Designing an antibody Fv against an AfaD family invasin

The target is an AfaD family invasin from the Enterobacter cloacae complex: MRPQKNGIINKDAVLGEGYVVYHNPHTGFQIWSDAVKTTDQPHRYELVGKSGSSNKLRIRLGGQDWHQDQENGKGILLMSGDDVVKFILYSDGEQTAISDEYPVQIHGVVLLP

The starting heavy and light chains, each numbered sequentially, are: VH: QVQLVQSGAEVKKPGASVKVSCKASGYNALDHEINWVRQAPGQGLEWIGWIHLLLGVTKYNEKFKGRVTMTRDTSISTAYMELSRLRSDDTAVYYCATSTDKEDTFLEYWGQGTLVTVSS VL: DIQMTQSPSSLSASVGDRVTITCKASQNVGSYLAWFQQKPGKAPKALIYSASNLESGVPSRFSGSGSGTDFTLTISSLQPEDFATYYCQQYYRGKYTFGQGTKLEIK

Co-folded model of the target and the binder:
């Protein structure tokens, strides 16, 4: 890694992706994290780096057709009967982050009729 | 620099199975899906499905569910597509294709194609 | 499933002509649409992605427009190397559907 742009992460940069897989009939999915929320918005979190508790990374859950759980404040929802759906972890704004591993645990449930 | 290299042409009888390979190089292949698309002689393009090389997650076109199985070998960055219970109308060139963008996932890079001929 | 319908299925044109090919989706696909060129015996080559973005190395005479369900590929001044079959592809929600193709022939 070259340090010239060390730690600068552009607004909405893709930091990672994941999939939710369910092969039985359903109407949608909900995903969220137990990480510390940075605002009252249900899908924005702050992660803590493994190498030091002062290492922080702000993330936002998103992806095509996902929308915030405004009513219950619990992550994001996607109304789809597809067996396999993709979500994306974005940078939550432009930020500077120390090079580290930033673990995140994503929970998911299937929404049934 | 992105390169997808496919296995050679195959001739099969109806009812048999065929397994085509696609070796990926020149990019972070384990981070991305390999898609399979076929083209019957004189016909258009038809998407079959994809497999994520690292995670092994698959998505299949409903038309092919029950007959298609996609697998991969992460150690050699290679995807496989197996089509079973072959019929004469499965005769086609089978392509693998990929994107190196996680949001704009259009099929940017293509393998050279593998002709599969199904004849009695 | 999202169906893609291209028009016309074929056309004849002369070098220097302006050519327009359309693609209609059966459902809203936003801007998740790409255009491809294919010559006989070759794999398809990407021209346009995200409805209107020109792929690197593609001549500026190619342009794309549209969103939602109606999309257009335009070649502003046809060159000899442009005689090929053209396909649209939707890639909404990690699923892929191609139009049936448009064969562009020399008049």
């Amino acid at each position: 890694m070259r340090p010239q742009k060390n730690g600068i992460i552009n607004k909405d940069a893709v930091l990672g992706e994941g999939y939710v897989v369910y092969h039985n009939p359903h109407t949608g999915f909900q995903i969220w994290s137990d990480a510390v929320k940075t605002t009252d918005q249900p899908h924005r979190y702050e992660l803590v780096g493994k190498s030091g508790s002062s290492n922080k990374l702000r993330i936002r859950l998103g992806g095509q057709d996902w929308h915030q759980d405004q009513e219950n404040g619990k992550g994001i929802l996607l109304m789809s009967g597809d067996d396999v759906v993709k979500f994306i972890l974005y940078s939550d704004g432009e930020q500077t982050a120390i090079s580290d591993e930033y673990p995140v645990q994503i929970h998911g449930v299937v929404l049934l009729p | 620099q992105v390169q997808l290299v496919q296995s050679g042409a195959e001739v099969k009888k109806p009812g048999a199975s065929v397994k085509v390979s696609c070796k990926a190089s020149g990019y972070n292949a384990l981070d991305h899906e390999i898609n399979w698309v076929r083209q019957a002689p004189g016909q258009g393009l038809e998407w079959i499905g994809w497999i994520h090389l690292l995670l092994g997650v698959t998505k299949y076109n409903e038309k092919f569910k029950g007959r298609v199985t996609m697998t991969r070998d992460t150690s050699i960055s290679t995807a496989y597509m197996e089509l079973s219970r072959l019929r004469s109308d499965d005769t086609a060139v089978y392509y693998c294709a990929t994107s190196t963008d996680k949001e704009d996932t259009f099929l940017e890079y293509w393998g050279q194609g593998t002709l599969v001929t199904v004849s009695s | 499933d999202i169906q893609m319908t291209q028009s016309p299925s074929s056309l004849s044109a002369s070098v220097g002509d302006r050519v327009t090919i359309t693609c209609k989706a059966s459902q809203n696909v936003g801007s998740y649409l790409a255009w491809f060129q294919q010559k006989p015996g070759k794999a398809p080559k990407a021209l346009i992605y995200s409805a209107s973005n020109l792929e690197s190395g593609v001549p500026s005479r190619f342009s794309g427009s549209g969103s939602g369900t109606d999309f257009t590929l335009t070649i502003s001044s046809l060159q000899p190397e442009d005689f090929a079959t053209y396909y649209c592809q939707q890639y909404y929600r990690g699923k892929y559907t191609f139009g049936q193709g448009t064969k562009l022939e020399i008049k």

All structures and effects described here come from computed predictions, not measurements.

Q: What happens when the first step combines heavy K102P, heavy L107F and light E55Q?

A: Computed binding drops sharply, and no reliable pose emerges. Heavy Lys102, in CDR-H3, normally forms a salt bridge with target Glu17 and a backbone hydrogen bond to target Lys86. The other two positions have no steady contact, so losing the lysine is the likeliest cause.

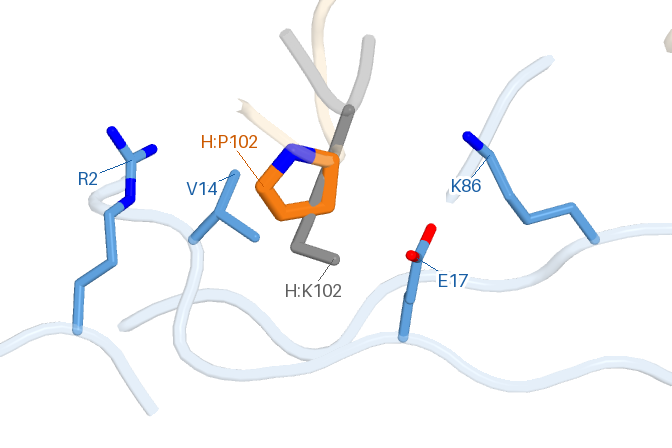
Heavy K102P near target Val14, Glu17 and Lys86, with the old side chain gray, the new one orange and target residues blue. Throughout, dashed lines are the polar contacts of just the one model drawn; the text follows the consensus of the predictions, so the two can differ.

Q: What does heavy K102W do alone?

A: The variant is predicted to bind far worse, with no dependable placement. Tryptophan offers a broad packing surface but no positive charge to pair with target Glu17.

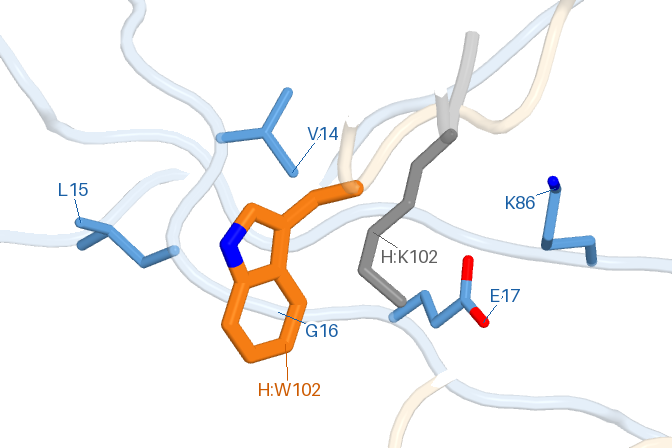
Heavy K102W beside target Val14, Leu15, Gly16, Glu17 and Lys86.

Q: And heavy K102P by itself?

A: It is expected to hurt badly, again leaving the pose uncertain. Proline removes the charge and constrains the loop's backbone, and here it needs no accompanying replacements to cause a large loss.

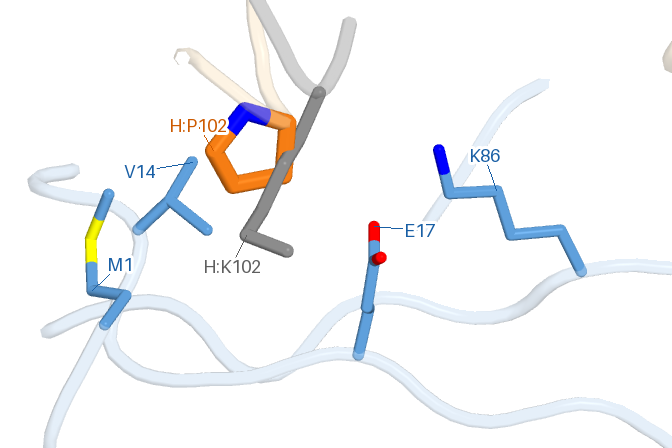
Heavy K102P with target Met1, Val14, Glu17 and Lys86.

Q: How does heavy K102F fare?

A: It is predicted to destabilize the complex greatly, and no clear pose forms. All three substitutes lack lysine's charge, which suggests that this parent sequence depends on the bridge to target Glu17.

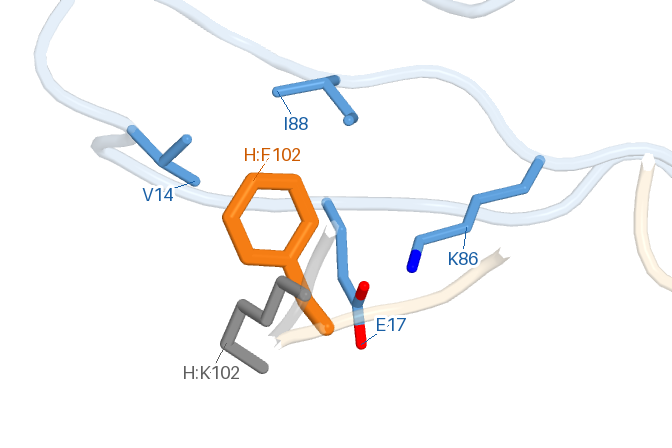
Heavy K102F, overlaid on the parent's pose, near target Val14, Glu17, Lys86 and Ile88.

Q: What about heavy E33L, heavy W50N and light Y32N together?

A: Computed binding falls steeply, without a trustworthy pose. In the parent, heavy Glu33 hydrogen-bonds to target Tyr19, heavy Trp50 rests against target Tyr19 and Val84, and light Tyr32 hydrogen-bonds to target Gln64. Leucine cannot make the first bond and the asparagines remove aromatic surface, so any of the three could matter.

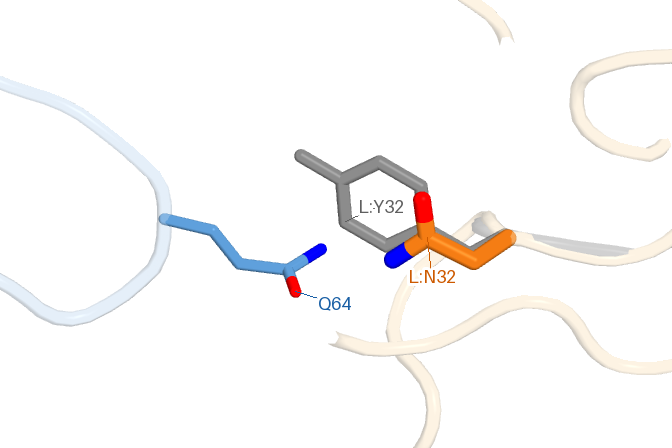
Light Y32N, overlaid on the parent's pose, beside target Gln64.

Q: What follows from heavy H32L, in CDR-H1?

A: It is expected to help, and it joins the parent sequence. Neither side chain steadily touches the target, but neighboring heavy Glu33 gains a salt bridge to target Lys86. The leucine may act indirectly, by adjusting how the loop sits.

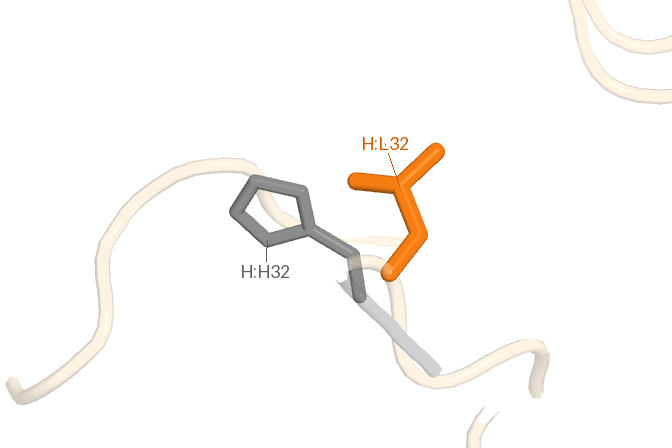
Heavy H32L, with no target residue close enough to draw.

Q: How does this parent respond to heavy V57I, T100V and K102P?

A: It is predicted to bind much worse and cannot be placed reliably. Heavy Val57 normally touches target Tyr19, while heavy Thr100 has no steady partner. Earlier steps make the loss of heavy Lys102 the main suspect.

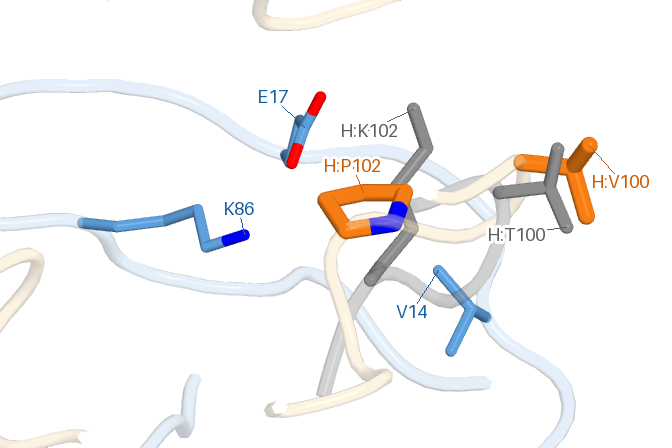
Heavy K102P and T100V, overlaid on the parent's pose, near target Val14, Glu17 and Lys86.

Q: What if heavy K102P comes with light Y92K and R93G?

A: The set is expected to hurt severely, and its pose is unresolved. Besides heavy Lys102, it removes the CDR-L3 side chains that hold target Asp65: light Tyr92 through a hydrogen bond and light Arg93 through a salt bridge.

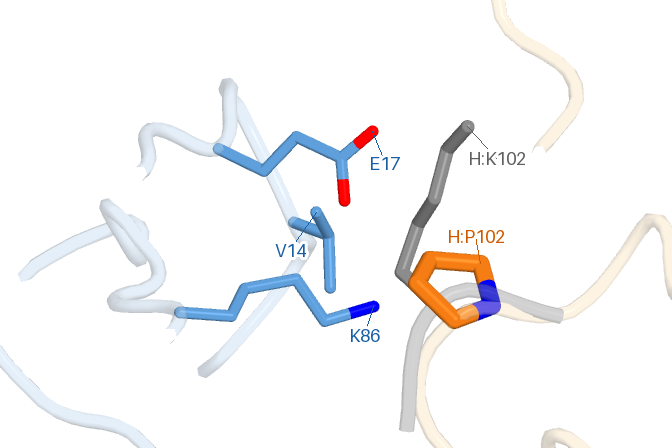
Heavy K102P, overlaid on the parent's pose, beside target Val14, Glu17 and Lys86.

Q: What does heavy K102P do alone, now that heavy Leu32 is present?

A: Computed binding again goes far down, though this time there is a pose to inspect. Proline keeps lysine's contact with target Val14 but loses the bridge to target Glu17 and the backbone bond to target Lys86. A new contact between heavy Val57 and target Val21 apparently cannot compensate.

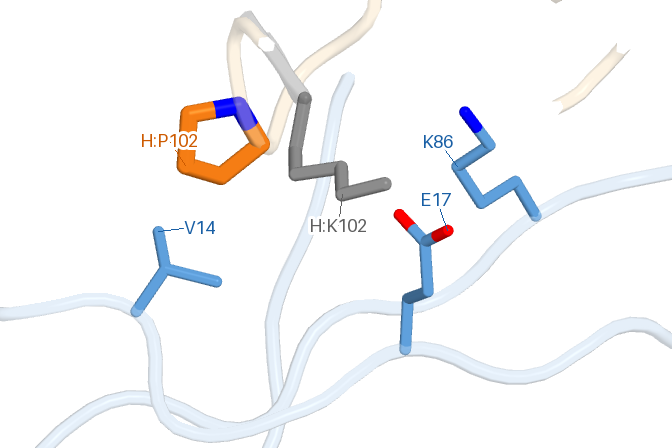
Heavy K102P among target Val14, Glu17 and Lys86.

Q: What comes of heavy W50L, L55Y and K59R, all in CDR-H2?

A: They are predicted to destabilize the complex strongly, leaving no credible pose. The parent's heavy Trp50 and Leu55 lie against target Tyr19, while heavy Lys59 bridges to target Asp82 and bonds to the backbone of target Val84. Arginine keeps the charge, so altered shape is a plausible cause.

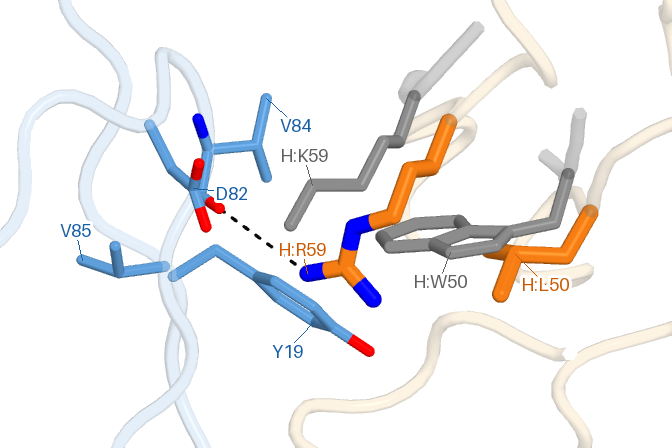
Heavy K59R and W50L near target Tyr19, Asp82 and Val84.

Q: And heavy D31E, L55V and K59H?

A: This variant is predicted to bind far worse. Heavy Glu31 gains a salt bridge with target Arg2, but the shorter heavy Val55 no longer reaches target Tyr19, and heavy His59 loses target Asp82 and only grazes target Val84. Heavy Lys102 also loses its backbone bond. These losses seem to outweigh the gain.

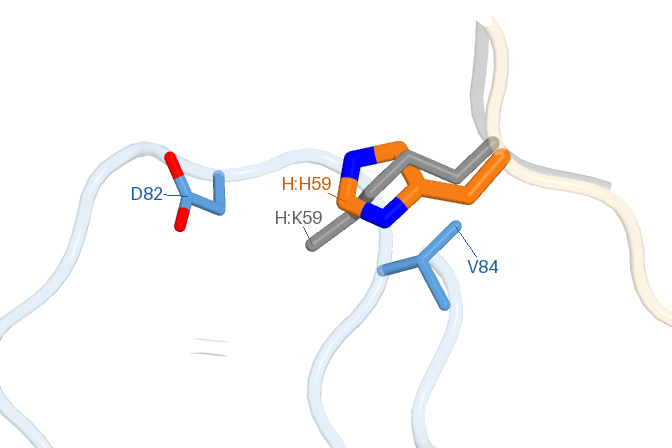
Heavy K59H beside target Asp82 and Val84.

Q: What happens with heavy V57I, heavy K102P and light G94L?

A: Computed binding goes up, and all three enter the parent sequence. The larger heavy Ile57 reaches target Val21 and Val84 as well as Tyr19. Light Leu94 leans on target Lys86, where glycine made no steady contact. Heavy Pro102 gives up target Glu17 but retains target Val14 and the backbone bond to Lys86.

Added hydrophobic packing may make the salt bridge dispensable. The two heavy replacements fared poorly alongside heavy T100V, which hints at a role for light Leu94, though this step does not isolate it.

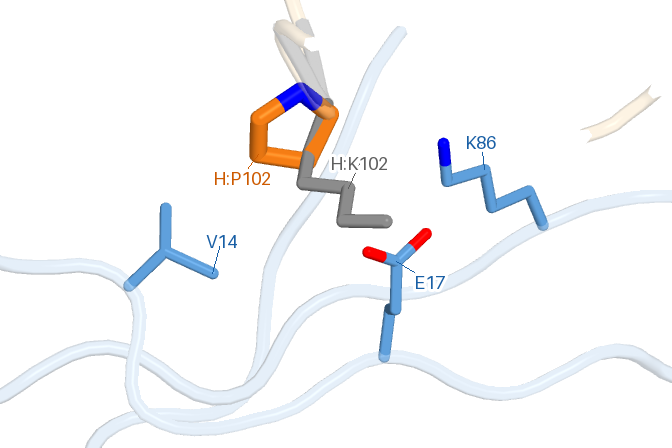
Heavy K102P next to target Val14, Glu17 and Lys86.

Q: What do heavy A29V, heavy L107F and light Y32T do?

A: They are predicted to stabilize the complex and are carried forward. Neither heavy position steadily contacts the target, and light Thr32 merely brushes target Gln64, against which tyrosine packed. Elsewhere, light Arg93 gains a bridge to target Asp82, while heavy Lys59 loses its bond to the backbone of target Val84. These contacts do not clearly explain the gain.

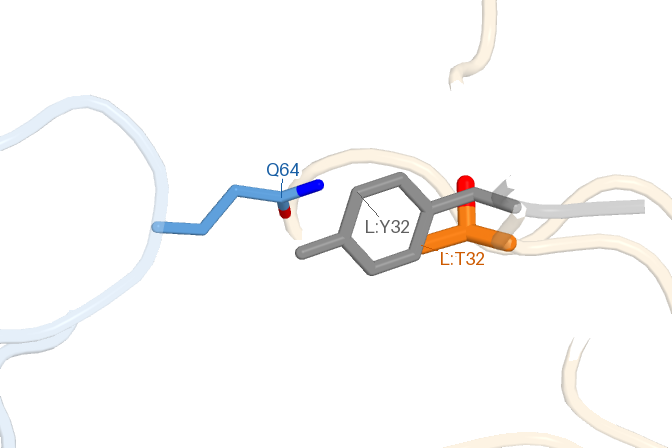
Light Y32T beside target Gln64.

Q: How about heavy E33V, heavy K59R and light L94K?

A: They are expected to hurt greatly. Heavy Val33 cannot hydrogen-bond to target Tyr19, and light Lys94 puts a positive charge beside target Lys86, where repulsion is likely. Heavy Arg59 pairs with target Asp82 instead of Asp83, while light Arg93 loses its own bridge to that Asp82.

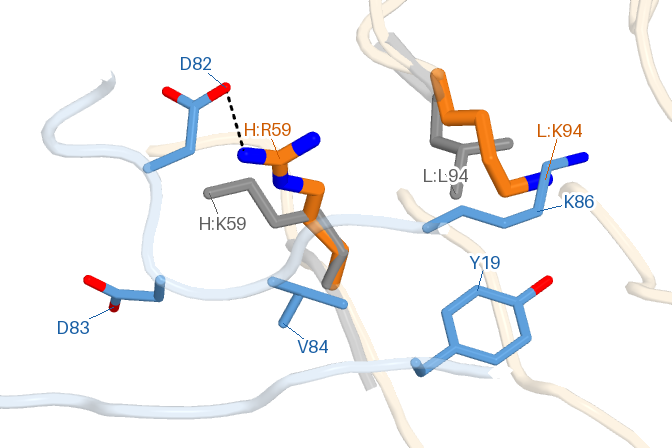
Heavy K59R and light L94K near target Tyr19, Asp82, Asp83 and Lys86.

Q: What results from heavy L55I, K59H and P102G?

A: Computed binding declines steeply. Heavy Ile55 still meets target Tyr19, but heavy His59 trades the bridge to target Asp83 for contact with target Val84. Heavy Gly102 keeps the backbone bond, yet has no side chain for target Val14 and may loosen the loop.

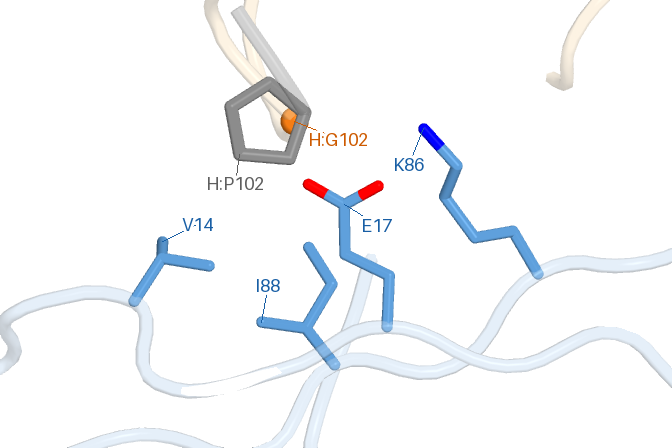
Heavy P102G with target Val14, Glu17, Lys86 and Ile88.

Q: What about heavy N28E, heavy E103D and light L94P?

A: The design is predicted to bind much worse, with no settled pose. In the parent, heavy Glu103 lies against target Ile88 and hydrogen-bonds to target Tyr90, which the shorter aspartate may not reach. Proline could also disrupt light Leu94's contact with target Lys86, whereas heavy Asn28 only skims target Arg2.

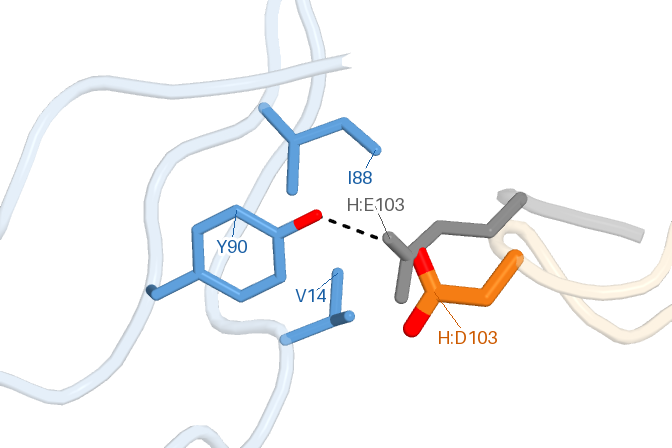
Heavy E103D near target Val14, Ile88 and Tyr90.

Q: What does heavy Y27F do?

A: Computed binding is essentially unchanged, so the parent sequence stays. The tyrosine hardly reaches target Arg2 and phenylalanine makes no steady contact, suggesting that the hydroxyl contributes little.

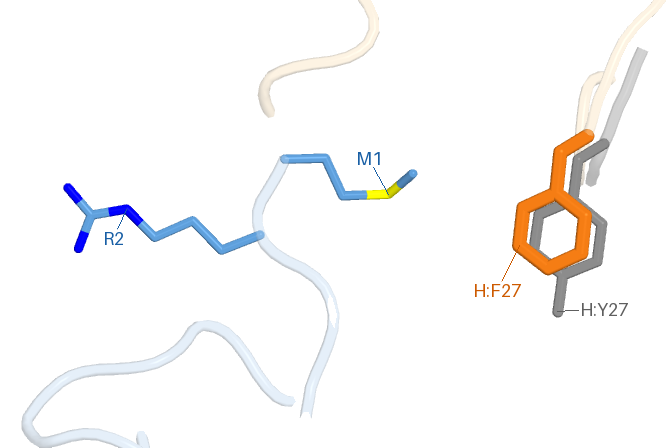
Heavy Y27F near target Met1 and Arg2.

Q: What if heavy P102L accompanies the reversions light T32Y and L94G?

A: The combination is predicted to destabilize the complex severely. Heavy Leu102 spreads over target Val14, Gly16 and Glu17, and light Tyr32 regains target Gln64. However, light Gly94 loses target Lys86, the pose shifts, and the bridges from heavy Lys59 to target Asp83 and light Arg93 to target Asp82 disappear. Extra local packing apparently cannot offset this.

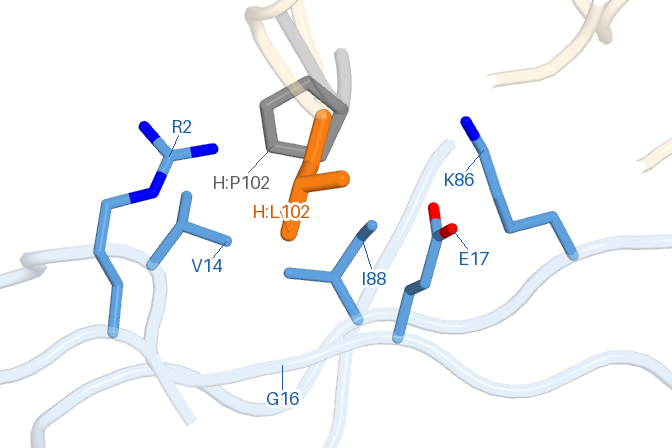
Heavy P102L among target Val14, Gly16, Glu17 and Lys86.

The best design, predicted to bind far better than the start, carries heavy A29V, H32L, V57I, K102P and L107F with light Y32T and G94L: VH: QVQLVQSGAEVKKPGASVKVSCKASGYNVLDLEINWVRQAPGQGLEWIGWIHLLLGITKYNEKFKGRVTMTRDTSISTAYMELSRLRSDDTAVYYCATSTDPEDTFFEYWGQGTLVTVSS VL: DIQMTQSPSSLSASVGDRVTITCKASQNVGSTLAWFQQKPGKAPKALIYSASNLESGVPSRFSGSGSGTDFTLTISSLQPEDFATYYCQQYYRLKYTFGQGTKLEIK

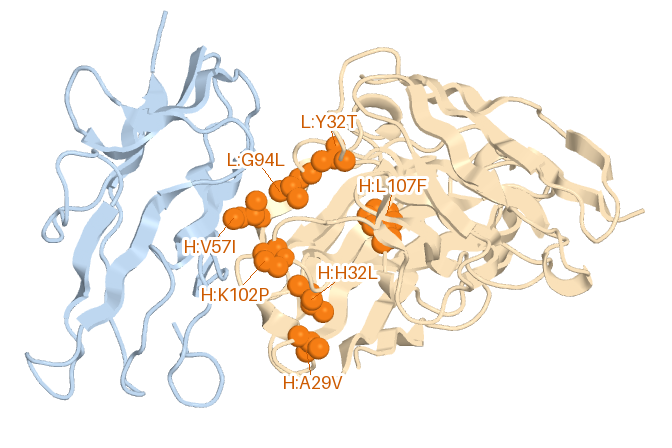
The final complex, with the target pale blue, the binder pale orange and side chains that differ from the start as orange spheres.

The predictions favor a binder that surrounds target Tyr19 with heavy Trp50, His52, Leu55 and Ile57, plus a hydrogen bond from heavy Glu33. They favor positive side chains at heavy 59, light 93 and light 95 for target Asp65, Asp82 and Asp83, with light Tyr92 also bonding to Asp65. Heavy Glu103 supplies the reach to target Ile88 and Tyr90, and nonpolar light Leu94 suits the flank of target Lys86. Heavy 102 does best with its backbone bond to that lysine intact, either as lysine paired with target Glu17 or as proline accompanied by heavy Ile57 and light Leu94.

The predictions disfavor swapping heavy Lys102 alone for proline or an aromatic residue. Less certainly, since these replacements come in groups, they also disfavor trimming the side chains around target Tyr19, histidine or arginine at heavy 59, a shorter acid at heavy 103, and a positive charge at light 94.